The target is a polymerase beta nucleotidyltransferase domain-containing protein from Bacteroidota.

Target sequence: MDLIRKNISALNMLCEKHKVKQLYLFGSVLNNTFTNSSDIDLLIQFYQVDLQDYFDNYMDLKEELEKLFDRQVDLVEDHAIRNPIFRKVVDREKKLIYERKSS

Starting minibinder, 77 residues: SELTRRIIRAAARTMFLQFAANGGRLDREVAVKTMKRVAREKFGVELSEKEARELTEIAYNLGKYPYGAFVAKNFNQ

Predicted starting complex, target first:
Amino acid sequence: MDLIRKNISALNMLCEKHKVKQLYLFGSVLNNTFTNSSDIDLLIQFYQVDLQDYFDNYMDLKEELEKLFDRQVDLVEDHAIRNPIFRKVVDREKKLIYERKSS
Amino acid sequence: SELTRRIIRAAARTMFLQFAANGGRLDREVAVKTMKRVAREKFGVELSEKEARELTEIAYNLGKYPYGAFVAKNFNQ
């Protein structure tokens, strides 16, 4: 959580730029297993991203988050989870760190 | 290399659009042809068959979450 608080302004700017609806942390970053070499696991939903822009929007955001946190980011799209055991664990553990304001 | 990374990403982008246009499906042989075409036409690089297949596998892995998200949104899983 300190990693998020330290970078919250840059994180918010990236989420706005890339049309993020919701962003969650999950996995080791939330518990005692997180180390200096650990990847950051993020669960994401986008809003209003046209098909033509979707791939680049996803990849650009992933790369920018890796630069921001100085480590690998596993950017999991919420709707792409197919394993029900993984779904259950992620939904139980996840912590919201960004949510789009309704206009 | 950086050139190789650029080729892979450009091909993966094209493959994603082909996947979406084909109802959430992309034949492996079509993907390999796309890799060869993107490398030649956009970067001036002629890939061997072996190279094209290797880079195509990397491109698929690069796009796995975008592919999954498209399927879930458009085909009810």

All structures and binding effects described here are computed predictions, not experimental measurements.

Round 1 applies the swap R13A to the starting design, the initial template, and predicted binding goes down sharply. In helix 1 of the binder, Arg13 lies against target Phe55 and forms a salt bridge with target Asp56. Alanine has neither its reach nor its charge, a likely cause of the loss, although the variant cannot be placed reliably on the target.

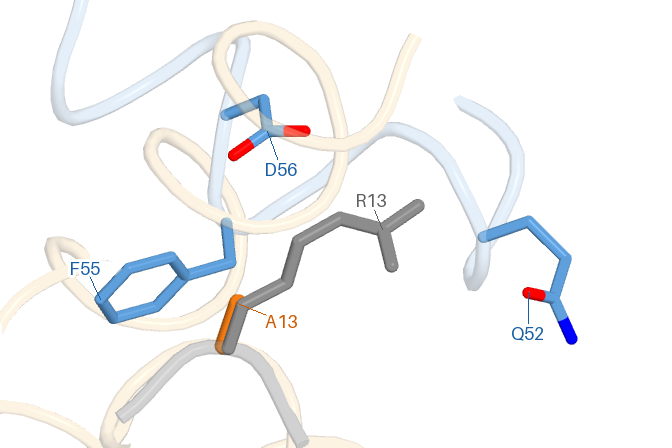
R13A overlaid on the earlier design's pose, with the old side chain gray, the new one orange and target Gln52, Phe55 and Asp56 blue. Each close-up shows one of several predicted models, with close polar atoms joined by dashes; a bond that most other predictions lack is treated as absent in the text.

Carrying A12W in round 2, the binder is severely impaired in modelled binding relative to the template. Binder Ala12, in helix 1, rests its methyl group on target Phe55. No dependable pose emerges with tryptophan, whose indole probably cannot fit that space.

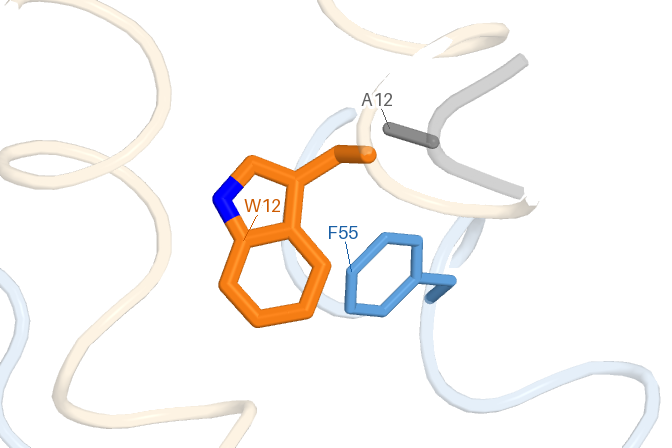
A12W beside target Phe55.

In round 3, R9E is predicted to leave the design a poorer binder than the template. From helix 1, binder Arg9 forms salt bridges with target Asp56, Asp60 and Glu63 and leans on target Met59. The variant's placement is uncertain, but glutamate would be expected to repel this acidic cluster.

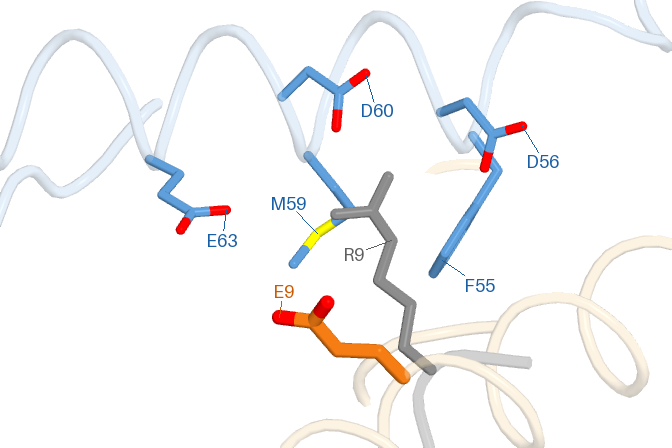
R9E with target Phe55, Asp56, Met59, Asp60 and Glu63.

The A12Y variant of round 4 is expected to bind far less tightly than the template. Where binder Ala12 sits against target Phe55, tyrosine yields no trustworthy complex. As with tryptophan, a bulky ring may hold helix 1 away from the target.

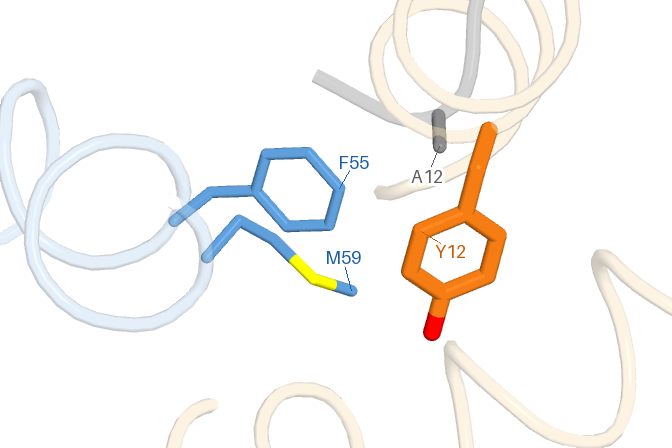
A12Y with target Phe55 and Met59.

In round 5, the computed binding of the F16L variant falls far short of the template's. Binder Phe16, in helix 1, contacts the hydrophobic patch of target Leu51, Tyr54 and Phe55. Leucine is also nonpolar, so the size and flat face of the ring appear to matter, though the variant's pose is too uncertain to show this.

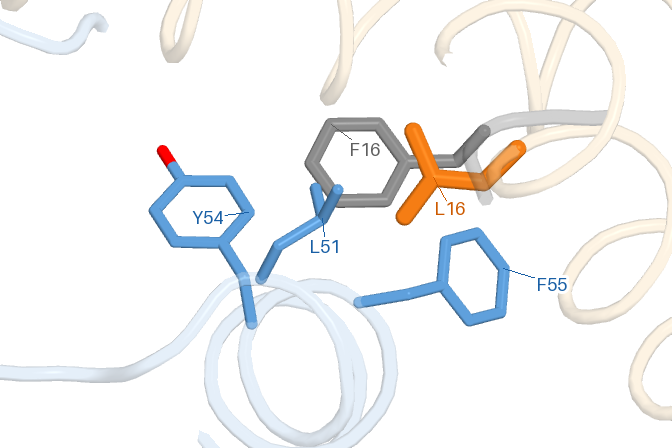
F16L with target Leu51, Tyr54 and Phe55.

With K73A introduced in round 6, predicted affinity rises greatly. In helix 3, binder Lys73 only grazes target Glu77 and His79, whereas Ala73 settles against that histidine. Binder Phe70 also gains contact with target Asp50, and binder Ala72 with target Ala80. Removing a long, charged side chain seems to let this part of the helix seat more closely. The K73A variant becomes the template.

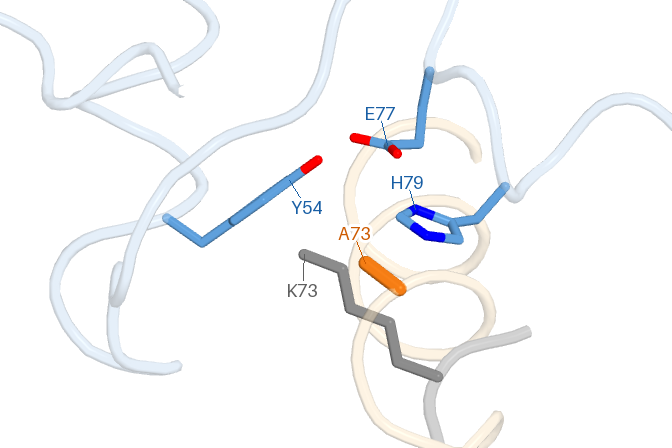
K73A with target Tyr54, Glu77 and His79.

Round 7 tests Y65E, and modelled binding goes down. In helix 3, binder Tyr65 rests against target Tyr58 and hydrogen-bonds to the backbone of target Glu77. Glutamate instead makes a hydrogen bond to target Tyr58, which apparently does not repay the loss of the ring packing and the backbone bond.

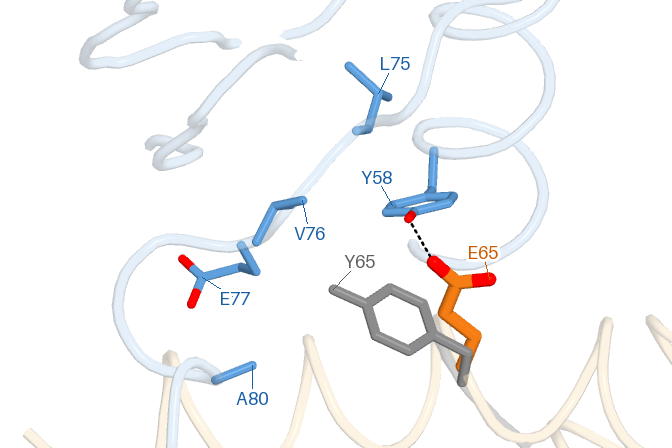
Y65E with target Tyr58, Leu75, Val76, Glu77 and Ala80.

Carrying R5K in round 8, the binder is essentially unchanged in predicted binding. Binder Arg5, in helix 1, forms a salt bridge with target Glu63, while lysine makes no lasting contact. That bridge seems dispensable, perhaps because binder Arg9 already engages the same acidic cluster. The swap is not kept.

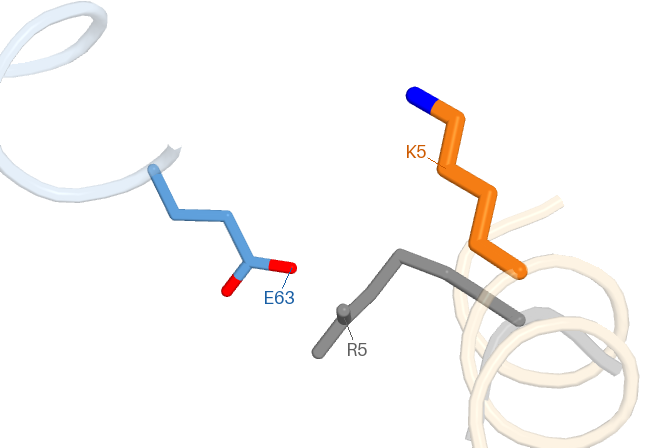
R5K beside target Glu63.

In round 9, R13P is predicted to make a much poorer binder than the template. Proline cannot reproduce the contacts of binder Arg13 with target Phe55 and Asp56, and no credible pose is obtained. Lacking a backbone amide hydrogen, it may also distort helix 1, but the earlier alanine result suggests that losing arginine is damaging enough.

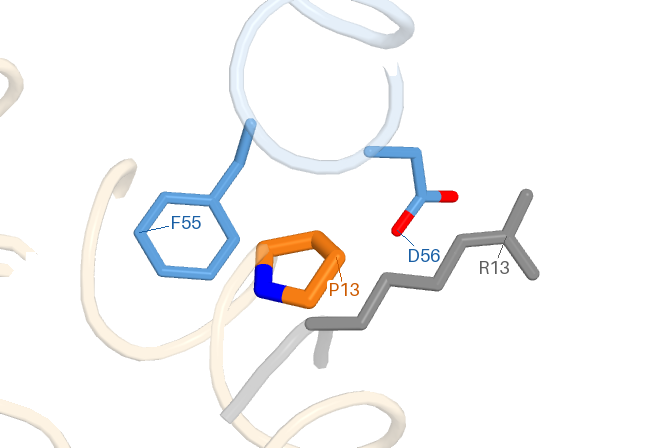
R13P with target Phe55 and Asp56.

The T14V variant of round 10 is expected to bind about as tightly as the template. Neither threonine nor valine at this helix 1 position of the binder touches the target consistently, which may explain why trading a hydroxyl for a methyl matters little. The template retains Thr14.

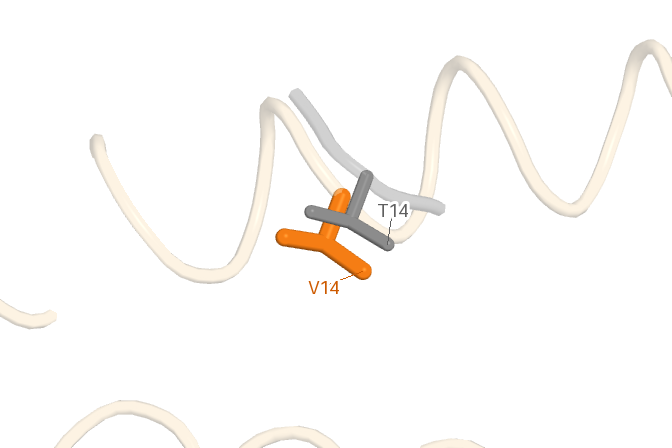
T14V, with no target residue near enough to be drawn.

In round 11, the F70R variant greatly underperforms the template in computed binding. Binder Phe70, in helix 3, lies against target Asp50, Leu51 and Tyr54. Arginine still reaches target Asp50 and Tyr54 and adds a hydrogen bond to the backbone of target Val49. However, it gives up target Leu51, and binder Ala69 parts from target Tyr54. The new polar bond seems a poor exchange for hydrophobic packing.

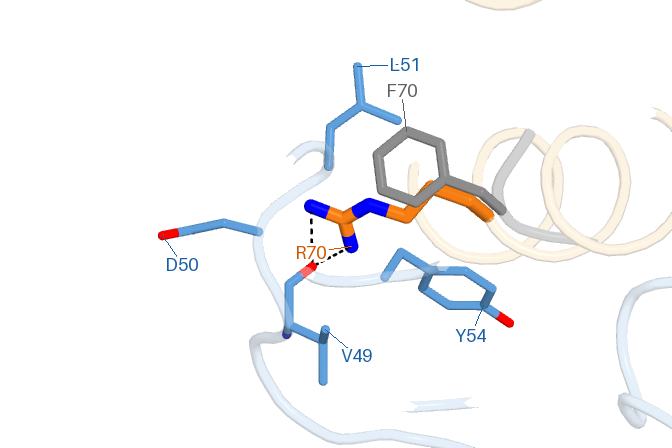
F70R with target Val49, Asp50, Leu51 and Tyr54.

With A69M introduced in round 12, predicted affinity holds roughly steady. In helix 3, binder Ala69 touches target Tyr54 and Glu77, while the longer methionine reaches target Tyr58, Val76 and Glu77. Binder Ala73 also picks up target Glu77. In return, binder Tyr65 loses both target Tyr58 and its hydrogen bond to the target backbone, and binder Pro66 loses target Tyr54. Gains and losses appear to cancel, and the template keeps Ala69.

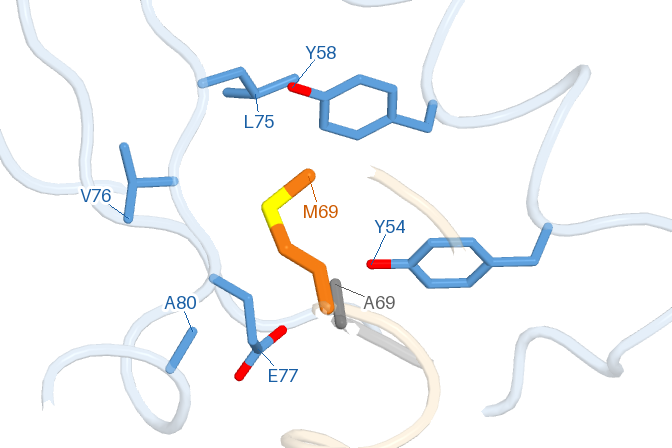
A69M with target Tyr54, Tyr58, Leu75, Val76, Glu77 and Ala80.

Round 13 tests F70D, and modelled binding goes down steeply. Aspartate keeps none of the contacts of binder Phe70 with target Asp50, Leu51 and Tyr54, and the binder moves on the target. In the new pose, binder Arg13 hydrogen-bonds to the backbone of target Gln52, binder Leu17 touches that same residue, and binder Val71 meets target Val76. Meanwhile, binder Arg9 and Pro66 leave target Phe55, and binder Tyr65 loses its bond to target Glu77. A short carboxylate may be repelled by target Asp50, but since both charges fare badly here, loss of the nonpolar ring is the likelier common cause.

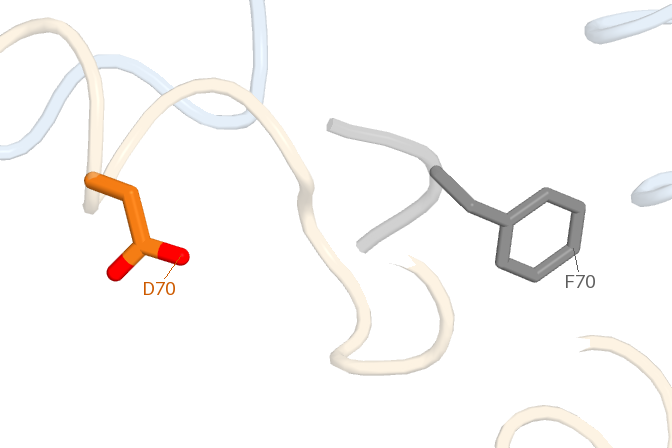
F70D, with the old binder superimposed on the new pose and no target residue near enough to be drawn.

Carrying A73L in round 14, the binder is heavily impaired in predicted binding relative to the template. Leucine touches target His79 just as alanine does, but binder Ala72 separates from target Ala80. This small change in contacts hardly explains so large a loss. Considered alongside lysine, the result suggests that binder position 73 needs a small side chain, not merely an uncharged one.

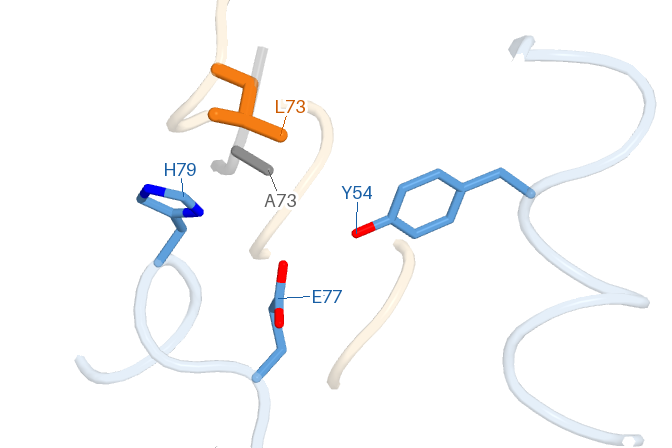
A73L with target Tyr54, Glu77 and His79.

In round 15, A12F is predicted to leave a far weaker binder than the template. The ring replaces the methyl group that binder Ala12 presents to target Phe55, and the complex cannot be modelled with confidence. Phenylalanine has no polar group, so bulk is the simplest explanation covering it, tyrosine and tryptophan.

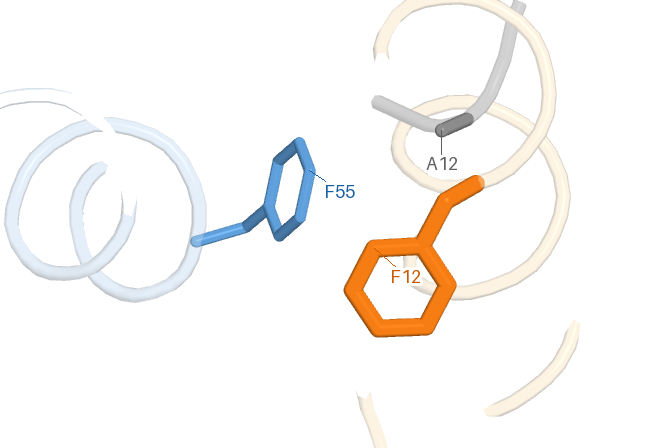
A12F beside target Phe55.

Round 16 repeats R13A, now on the K73A template, and the variant is expected to bind much less tightly. Binder Ala13 still touches target Phe55, but the packing and salt bridge with target Asp56 are gone. Helix 3 also loosens: binder Tyr65 loses its hydrogen bond to target Glu77, and binder Ala69 and Phe70 lose target Tyr54 and Asp50, respectively. The arginine may therefore help to hold the whole binder in register.

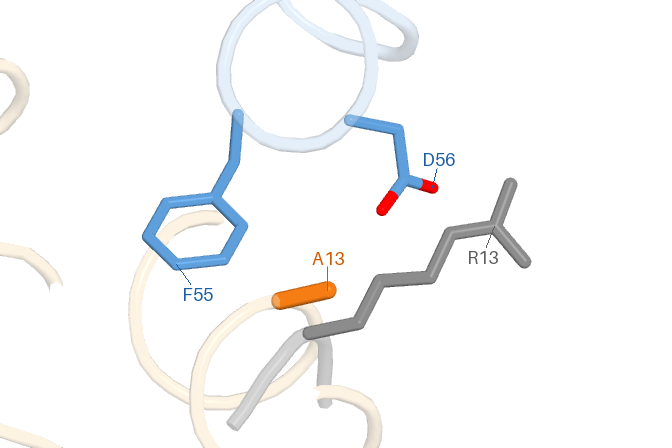
R13A with target Phe55 and Asp56.

In round 17, the P66I variant outperforms the template in computed binding. In helix 3, binder Pro66 contacts target Tyr54, Phe55 and Tyr58. Isoleucine keeps these and extends to target Met59, while binder Leu62 gains target Phe55. The branched side chain probably fills this hydrophobic site better, and replacing proline may also steady the helix. Binder Arg5 loses its salt bridge to target Glu63, which already looked dispensable in round 8. The swap is kept.

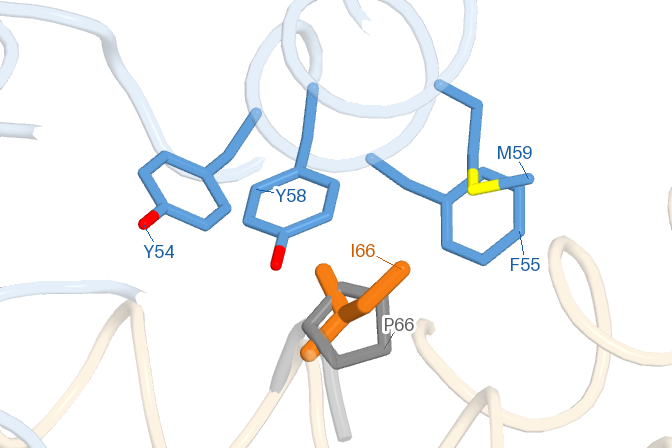
P66I with target Tyr54, Phe55, Tyr58 and Met59.

The best design overall is K73A+P66I, which has a confidently modelled interface and is predicted to bind far better than the start.

Final sequence: SELTRRIIRAAARTMFLQFAANGGRLDREVAVKTMKRVAREKFGVELSEKEARELTEIAYNLGKYIYGAFVAANFNQ

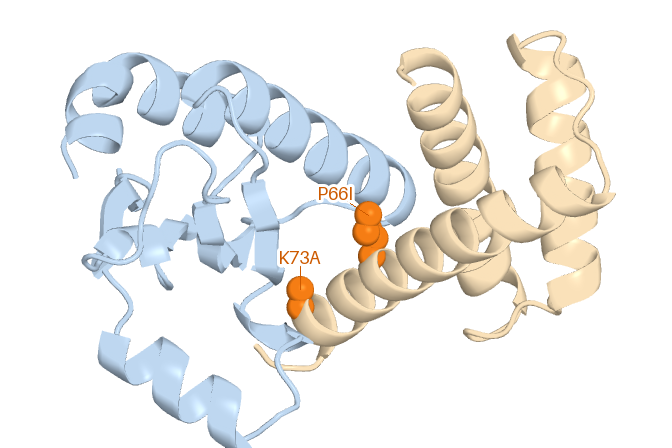
The final complex, with the target pale blue, the binder pale orange and the side chains changed by K73A+P66I as orange spheres.

The predictions favor a binder that covers the hydrophobic face of target Leu51, Tyr54, Phe55, Tyr58 and Met59 with well-fitted nonpolar groups: phenylalanine at binder positions 16 and 70, and isoleucine over proline at 66. Alongside that face, they favor binder Arg9 and Arg13 opposite the acidic target residues Asp56, Asp60 and Glu63, and binder Tyr65 bonded to the backbone of target Glu77. Alanine is preferred at binder positions 12 and 73, where the approach to target Phe55 and His79 appears tight. Binder positions 5, 14 and 69 tolerate the swaps tried, without gain. The changes to avoid in the binder are aromatic rings at 12, lysine or leucine at 73, leucine at 16, glutamate at 9 or 65, either charge at 70, and removal of the arginine at 13.